# Editing a nanobody against a CHC2-type zinc finger protein

The target was the zinc finger CHC2-type domain-containing protein from Alphaproteobacteria bacterium BRH_c36.

Target sequence, possibly a single domain of that protein: MVRAMKRTTTMTVLDNIKASVPIDIALAHYGITLKVSGNRLTGVCPIHHGSNKRAFVVSADRRAWYCFGDCRRGGSVLDLVMTLENCSLSEAGDRLADRYGVKP

Starting nanobody, numbered sequentially and not by an antibody scheme: EVKLVESGGGLVQPGGSLRLSCAASGSISDFIAVGWYRQTPGKQRDLVADIVFGTLINYGDSVKGRFTISRDNTKNTVYLQMNSLKPEDTAVYYCYGNDDDMRVYWGQGTQVTVSS

Backbone model:
Amino acid sequence: MVRAMKRTTTMTVLDNIKASVPIDIALAHYGITLKVSGNRLTGVCPIHHGSNKRAFVVSADRRAWYCFGDCRRGGSVLDLVMTLENCSLSEAGDRLADRYGVKP
Amino acid sequence: EVKLVESGGGLVQPGGSLRLSCAASGSISDFIAVGWYRQTPGKQRDLVADIVFGTLINYGDSVKGRFTISRDNTKNTVYLQMNSLKPEDTAVYYCYGNDDDMRVYWGQGTQVTVSS
Repeated sequence: MVRAMKRTTTMTVLDNIKASVPIDIALAHYGITLKVSGNRLTGVCPIHHGSNKRAFVVSADRRAWYCFGDCRRGGSVLDLVMTLENCSLSEAGDRLADRYGVKP
Repeated sequence: EVKLVESGGGLVQPGGSLRLSCAASGSISDFIAVGWYRQTPGKQRDLVADIVFGTLINYGDSVKGRFTISRDNTKNTVYLQMNSLKPEDTAVYYCYGNDDDMRVYWGQGTQVTVSS
């Protein structure tokens, strides 16, 4: 299977969500606002809620996040919703697609 | 699924240098983070250096200015150049990676010993 053939219906939907829903927009759903820091965004980690106001970083293109605090991990907007809402990947995809109008 | 394998550890005198390599069994170009931790017996793993989002480089306070992290995506390899080594740098050094699906990968570790 070559790389171009990985564009199945399921992968296309999840890929569209990652490309279409910026992490800062997704966080606004939870009432979370990040600060601009250069070309990135920073703030308190919404996952572990530590005291470091710069522990949570969002990439310049807003498609990836990383926590430099106790989490020491990162992910996509899908991983963020899975973690914050304690749901499966499928549920996170469905919720994000419905919430932000993302089509296959 | 990626496996990480460290190499380049060993015994070195204070003030010396070592270069660690971490070879990945698959692509790391899409990883959110790659880097190095170290651990001494009885202590937690401490960050040595990492590269986040491909360009954001962080160092632990005790190694800043002496260590340099780099990566070669075409070889799927992460490097740690360690200069001006001190006895307190003695530890097992672990390569790690965080892919874009929240998976975290750890290598088996390589021993670095700095002693007279």

Every structure and binding outcome here was a computed prediction, with no affinity measurement behind it.

## Mutant 1: M102S

In the predictions, M102S appeared highly beneficial to binding. The starting nanobody had no reliable pose, so the role of its CDR3 methionine was unknown. The mutant docked with S102 hydrogen bonding to target R73, D79 and the backbone of G74, while packing against D79. A small hydroxyl side chain probably suited this polar spot between strand and helix better than a long hydrophobic one. The mutant became the reference, meaning the best design so far, on which further edits were made and judged.

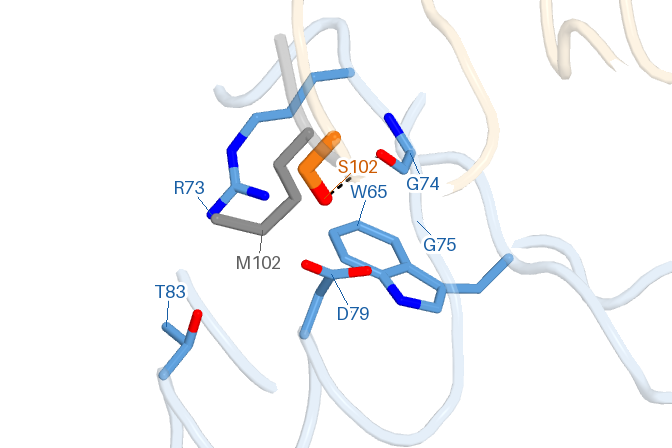
M102S near target R73, G74 and D79, with the old side chain in gray, the new one in orange and target residues in blue. Only one of the repeated predictions is pictured each time, with dashes for its possible hydrogen bonds; the text goes by what most predictions agree on, which may be fewer bonds.

## Mutant 2: N98Q

Carrying N98Q, the binder was predicted to bind worse than the reference. Both amides at this CDR3 position packed against target R73 and G74 and hydrogen bonded to the G74 backbone. The differences lay elsewhere: binder D100 gained a backbone hydrogen bond with target S76, but binder I32 lost target A64 and G75, and binder F53 lost target V58. The longer side chain may have shifted the neighboring loops. The edit was dropped.

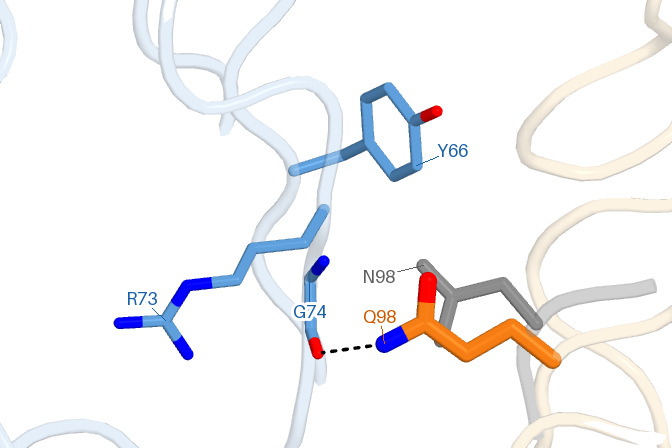
N98Q beside target Y66, R73 and G74.

## Mutant 3: L56K

The predicted effect of L56K was that binding got much weaker. In CDR2, L56 had packed against target R40 and F68, whereas the lysine mutant had no dependable pose. Placing a positive charge beside the target's arginine plausibly caused repulsion. The reference kept its leucine.

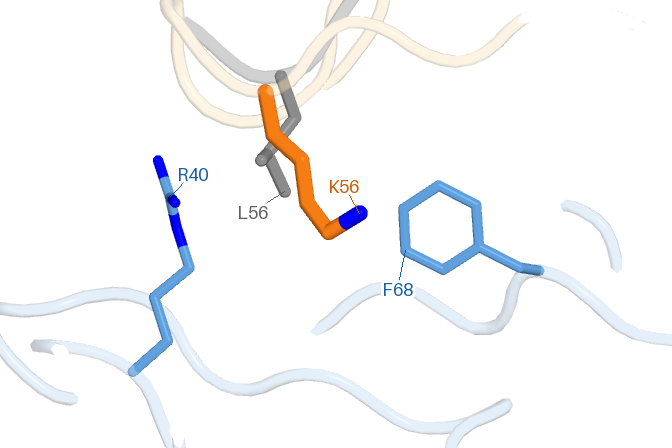
L56K with target R40 and F68.

## Mutant 4: F53N+L56H+N58S

F53N+L56H+N58S severely compromised predicted affinity for the target, leaving no credible pose. In the reference, binder F53 had lain across target V57, V58, S59, A64, W65 and Y66. Binder L56 had packed against target R40 and F68, and binder N58 against F68. Trading the broad phenyl ring for a small amide looked costly, but with all of these CDR2 edits made together, none could be blamed individually. All were discarded.

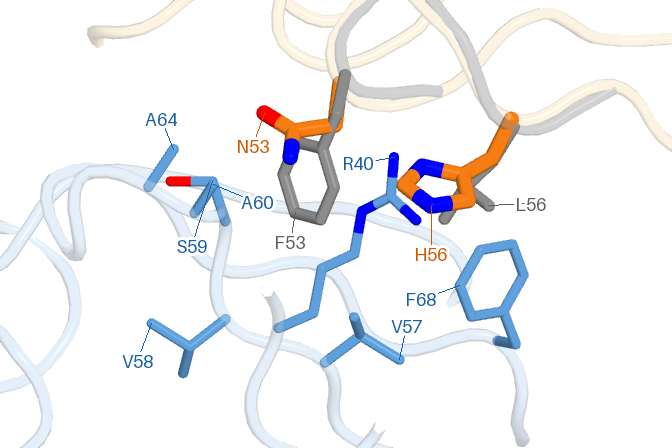
F53N and L56H laid onto the earlier design's pose, near target R40, V57, S59, A64 and F68.

## Mutant 5: F53L+L56I

When F53L+L56I was introduced into the reference, modelled binding was greatly weakened, and the complex could no longer be placed with confidence. Both positions stayed hydrophobic, so hydrophobicity alone was evidently not enough. Leucine lacked the flat face that binder F53 had spread over the target surface around V57 and W65. Isoleucine, branching close to the backbone, may have fitted target R40 and F68 less well than leucine had. Either could have been responsible, and neither was kept.

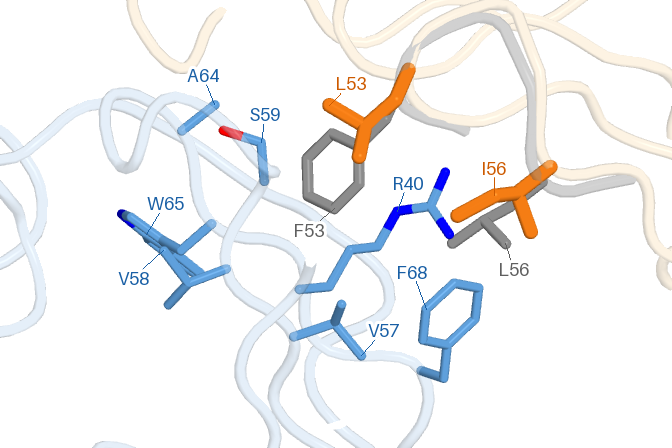
F53L and L56I superimposed on the earlier design's pose, with target R40, V57, W65 and F68.

## Mutant 6: A33Y+Y96M+D100E

Per the model, binding after A33Y+Y96M+D100E moved neither up nor down. In CDR1, Y33 packed against target Y66, as alanine had. In CDR3, M96 gave up the tyrosine's hydrogen bond to target Y66 and found no lasting replacement. Binder D100 had only grazed target G75, S76 and D79, while E100 formed a salt bridge with K18 and a backbone hydrogen bond with S76. Meanwhile, binder I32 lost its packing against target Y66, and binder N98 its packing against G74. Gains and losses may have cancelled, and the reference stood.

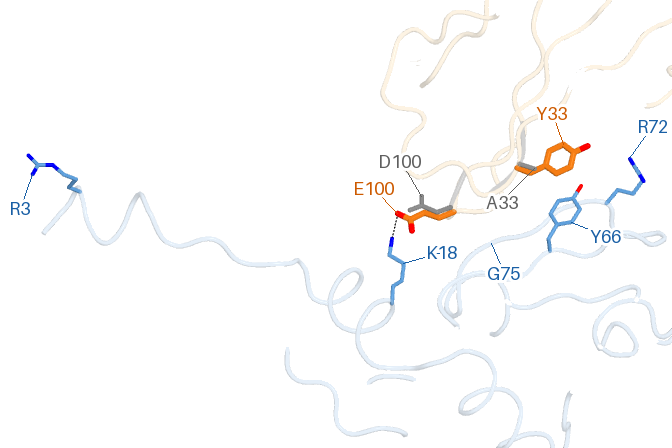
D100E and A33Y with target K18, Y66, R72 and G75.

## Mutant 7: D50Y

D50Y appeared detrimental to binding in the model. The CDR2 aspartate had made only slight contact with target Y66 and R72, and the tyrosine packed against Y66. Firmer packing therefore did not explain the result. One possibility was that a negative charge near target R72 had been worth more than the added ring. Aspartate was retained.

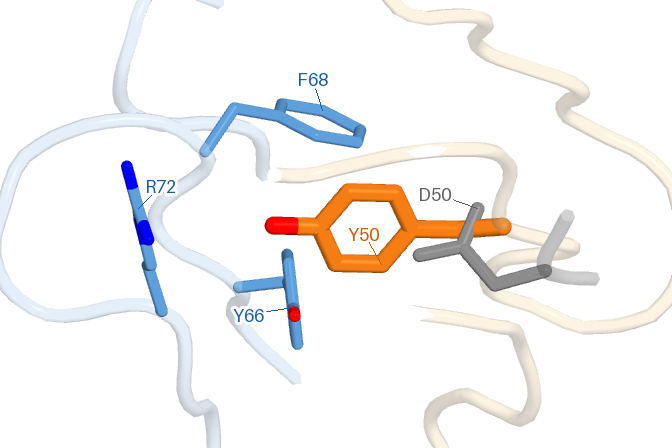
D50Y near target Y66, F68 and R72.

## Mutant 8: I32E+L56I

With I32E+L56I, the binder was expected to bind far worse than the reference, and no trustworthy pose emerged. In CDR1, I32 had packed against target A64, Y66, G74 and G75, an uncharged patch where a carboxylate would probably be hard to bury. However, L56I also altered the residue facing target R40 and F68, and it had been part of mutant 5, so the glutamate could not be singled out. Both edits were dropped.

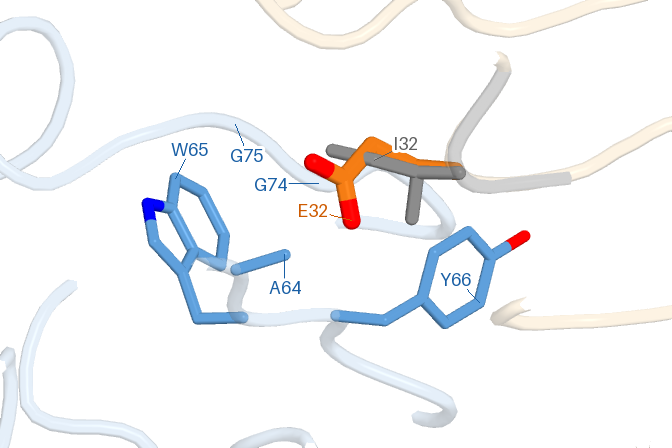
I32E laid onto the earlier design's pose, among target A64, Y66, G74 and G75.

## Mutant 9: T55Y

T55Y was predicted to make binding neither stronger nor weaker. In CDR2, T55 had hydrogen bonded to target R40, and Y55 packed against that arginine instead. The position seemed to have room for a large ring, with one kind of contact substituting for the other. Threonine stayed in the reference.

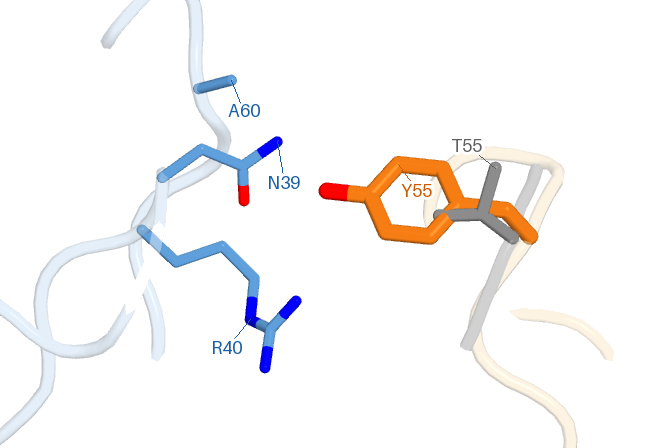
T55Y beside target N39, R40 and A60.

## Mutant 10: T55P+S102V

T55P+S102V sharply reduced computed affinity, and the docking became uncertain. Each edit removed a hydroxyl group. Binder T55 had hydrogen bonded to target R40, and binder S102 to target R73, D79 and the G74 backbone. Valine could form no side-chain hydrogen bonds, and proline may also have distorted CDR2. Their effects could not be separated, and neither was carried forward.

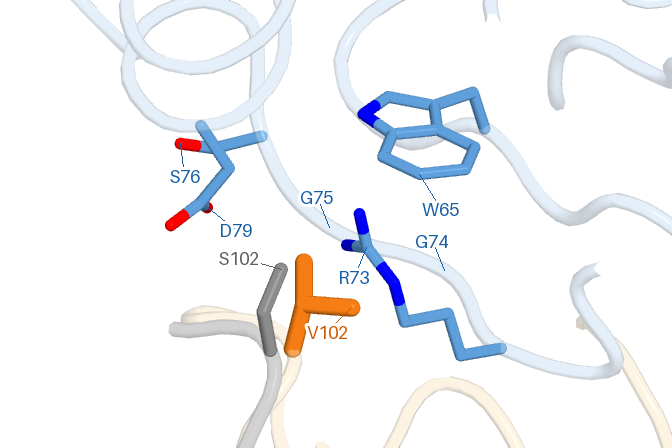
S102V placed on the earlier design's pose, near target R73, G74 and D79.

## Mutant 11: T55D+N58S

When T55D+N58S was introduced, predicted binding improved. Binder D55 formed a salt bridge with target R40, where threonine had offered a hydrogen bond. Binder S58 only brushed target F68 and R72, whereas asparagine had packed against F68, and binder N98 lost its packing against target R73. The new charge pair was the most plausible source of the gain, although T55D was not tested alone. Both edits entered the reference.

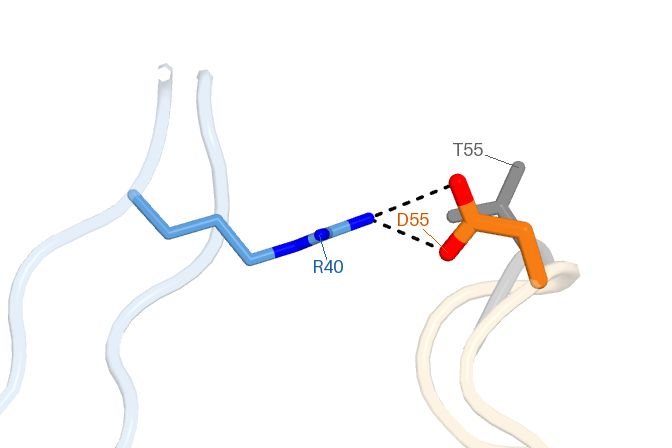
T55D facing target R40.

## Mutant 12: V52Y+F53Y+D55G

According to the model, binding after V52Y+F53Y+D55G moved steeply downward, with no convincing pose left. Binder V52 had packed against target Y66 and F68, next to the broad footprint of binder F53. Tyrosine at 52 may have been too bulky, and the added hydroxyl at 53 may have been awkward to bury. Glycine at 55 necessarily gave up the salt bridge with target R40. Any of these could have mattered, and the reference was unchanged.

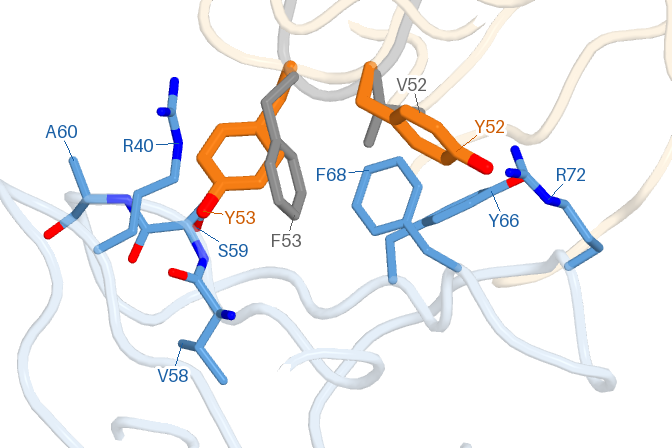
F53Y and V52Y overlaid on the earlier design's pose, with target R40, S59, Y66 and F68.

## Mutant 13: D100Y

D100Y appeared favorable for predicted binding. In the current reference, the CDR3 aspartate had scarcely touched target K18 and S76. Y100 packed against target A64, and its backbone hydrogen bonded with target S76. The ring probably helped seat CDR3 against these target loop residues, replacing a charge that had been little used. This mutant became the reference.

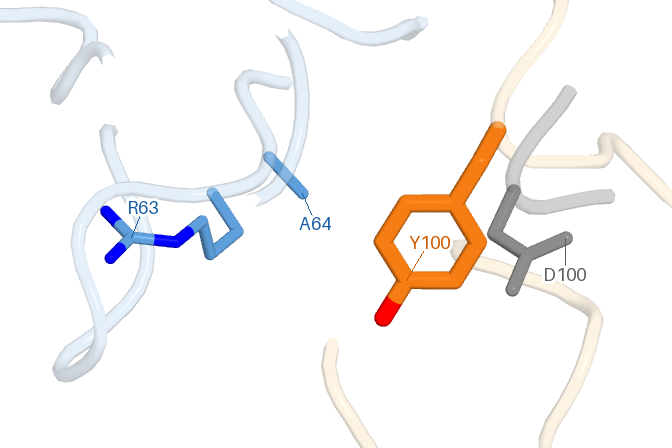
D100Y next to target R63 and A64.

## Mutant 14: N98Q

Carrying N98Q, the updated binder was predicted to bind much like the reference. Q98 preserved the packing and backbone hydrogen bond at target G74 and added packing against R73. Binder I32 again lost target A64 and G75, and binder Y100 lost part of its hydrogen bonding with S76. The same edit had been unfavorable in mutant 2, so its effect seemed to depend on the surrounding sequence. It was not adopted here.

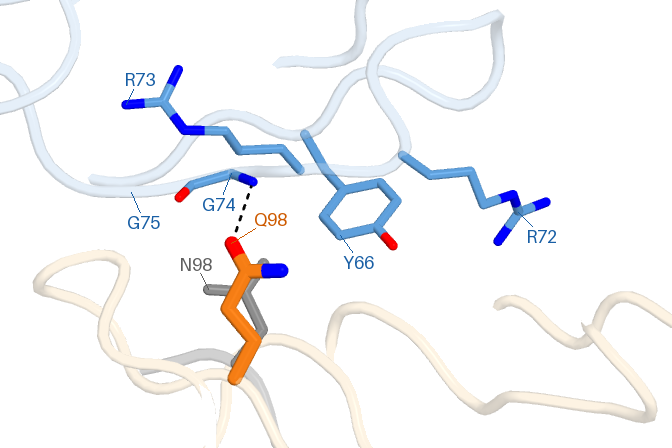
N98Q with target Y66, R73, G74 and G75.

## Mutant 15: F31L

The expected effect of F31L was no real change in binding. Neither phenylalanine nor leucine at this CDR1 position made persistent contact with the target, which probably explained the indifference. Phenylalanine remained.

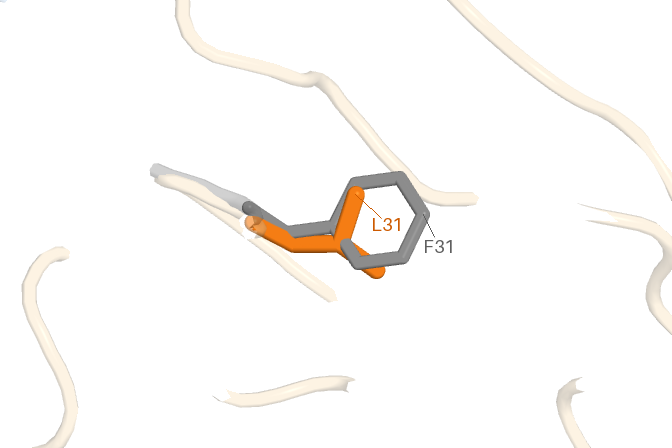
F31L, with no target residue close enough to be drawn.

## Mutant 16: I32L+L56Q+N98Q

I32L+L56Q+N98Q boosted predicted affinity for the target. Binder L32 packed against target Y66 and G74, without isoleucine's contacts to A64 and G75. Binder Q56 still packed against target F68, but hydrogen bonded to R40 where leucine had simply rested against it. Binder Q98 kept the hydrogen bond to the target G74 backbone and packed against R73 instead of G74. Elsewhere, binder F53 gained target F68, and binder Y100 lost part of its hydrogen bonding with S76.

Since N98Q alone had been neutral on this reference, the gain presumably required at least one of the other edits. A neutral amide could suit target R40, and leucine at 32 may have accommodated Q98 better, but neither idea was tested in isolation. All three edits were carried forward.

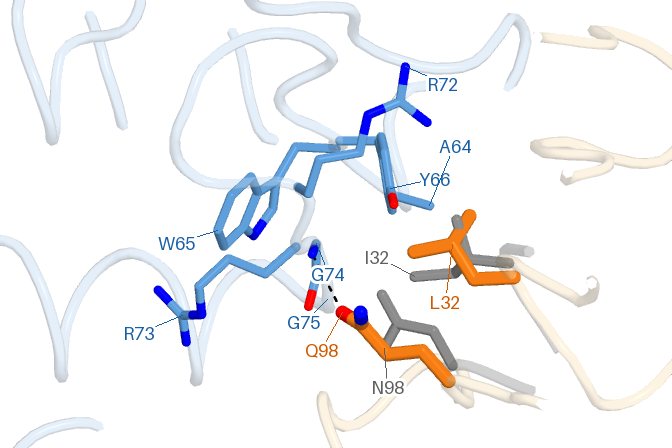
I32L and N98Q near target A64, Y66, R73, G74 and G75.

## Mutant 17: S102P

When S102P was introduced into the reference, computed binding was strongly weakened. Serine had hydrogen bonded to the target G74 backbone and packed against D79, while proline made only glancing contact with either. Binder Y100 also lost its backbone hydrogen bond with target S76. Binder D101 lost its salt bridge with target K18, along with its close approach to the like-charged D79. Lacking both a hydroxyl and a backbone NH, proline probably unseated this stretch of CDR3. Serine was kept.

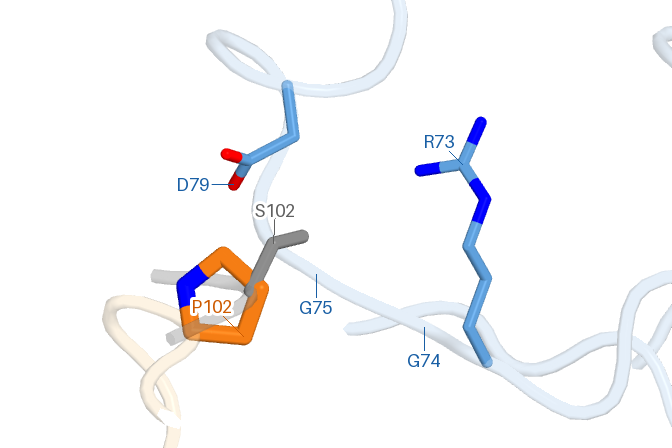
S102P beside target R73, G74, G75 and D79.

## Mutant 18: Q56M

Per the model, binding after Q56M stayed about level. Methionine packed against target R40 and F68, giving up glutamine's hydrogen bond to R40, and binder F53 lost its contact with F68. That hydrogen bond thus seemed dispensable, provided a flexible, uncharged side chain filled the site. The reference kept glutamine.

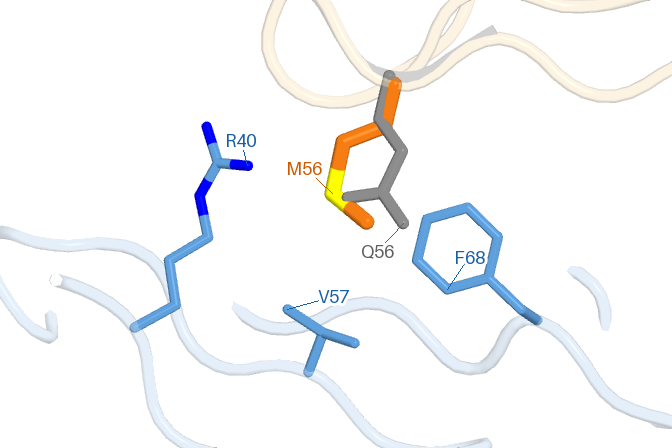
Q56M with target R40, V57 and F68.

## The final design

The best design overall was mutant 16, carrying I32L+T55D+L56Q+N58S+N98Q+D100Y+M102S. It had a confidently modelled interface and was predicted to bind far better than the starting nanobody.

Final sequence: EVKLVESGGGLVQPGGSLRLSCAASGSISDFLAVGWYRQTPGKQRDLVADIVFGDQISYGDSVKGRFTISRDNTKNTVYLQMNSLKPEDTAVYYCYGQDYDSRVYWGQGTQVTVSS

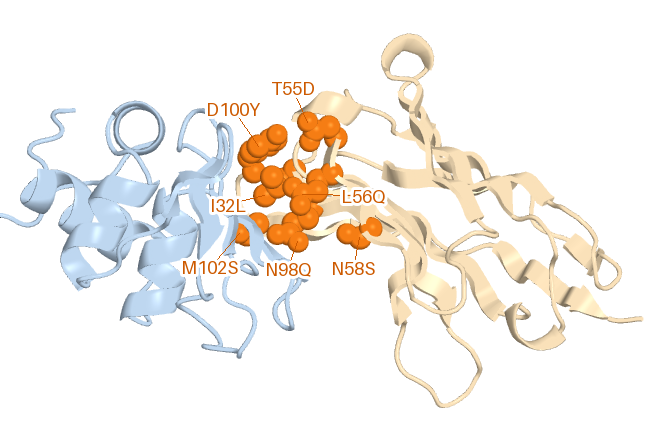
The whole final complex, with the target in pale blue, the binder in pale orange and side chains that differ from the start as orange spheres.

## What the target wanted from a binder

The predictions favored a hydrophobic center around target Y66 and F68, covered by binder L32, A33, V52 and F53. F53 reached furthest, extending to target R40, V57, S59, A64 and W65. Every mutant that replaced it fared far worse, though each also carried other edits.

At the edges, the predictions favored acidic partners for the target's basic residues: binder D55 for R40, D50 for R72 and D101 for K18, although D101 also sat near target D79. Position 56 accepted uncharged leucine, glutamine or methionine against target R40 and F68.

In CDR3, the favored arrangement was an amide at 98 and a small hydroxyl at 102, both hydrogen bonding to the target G74 backbone. Between them, tyrosine at 100 packed against target A64 while its backbone bonded to S76.

The predictions argued most directly against lysine at 56, methionine or proline at 102, and, less strongly, tyrosine at 50. Glutamate at 32, tyrosine at 52, proline or glycine at 55, histidine or isoleucine at 56 and valine at 102 also called for caution, though they were seen only in combinations.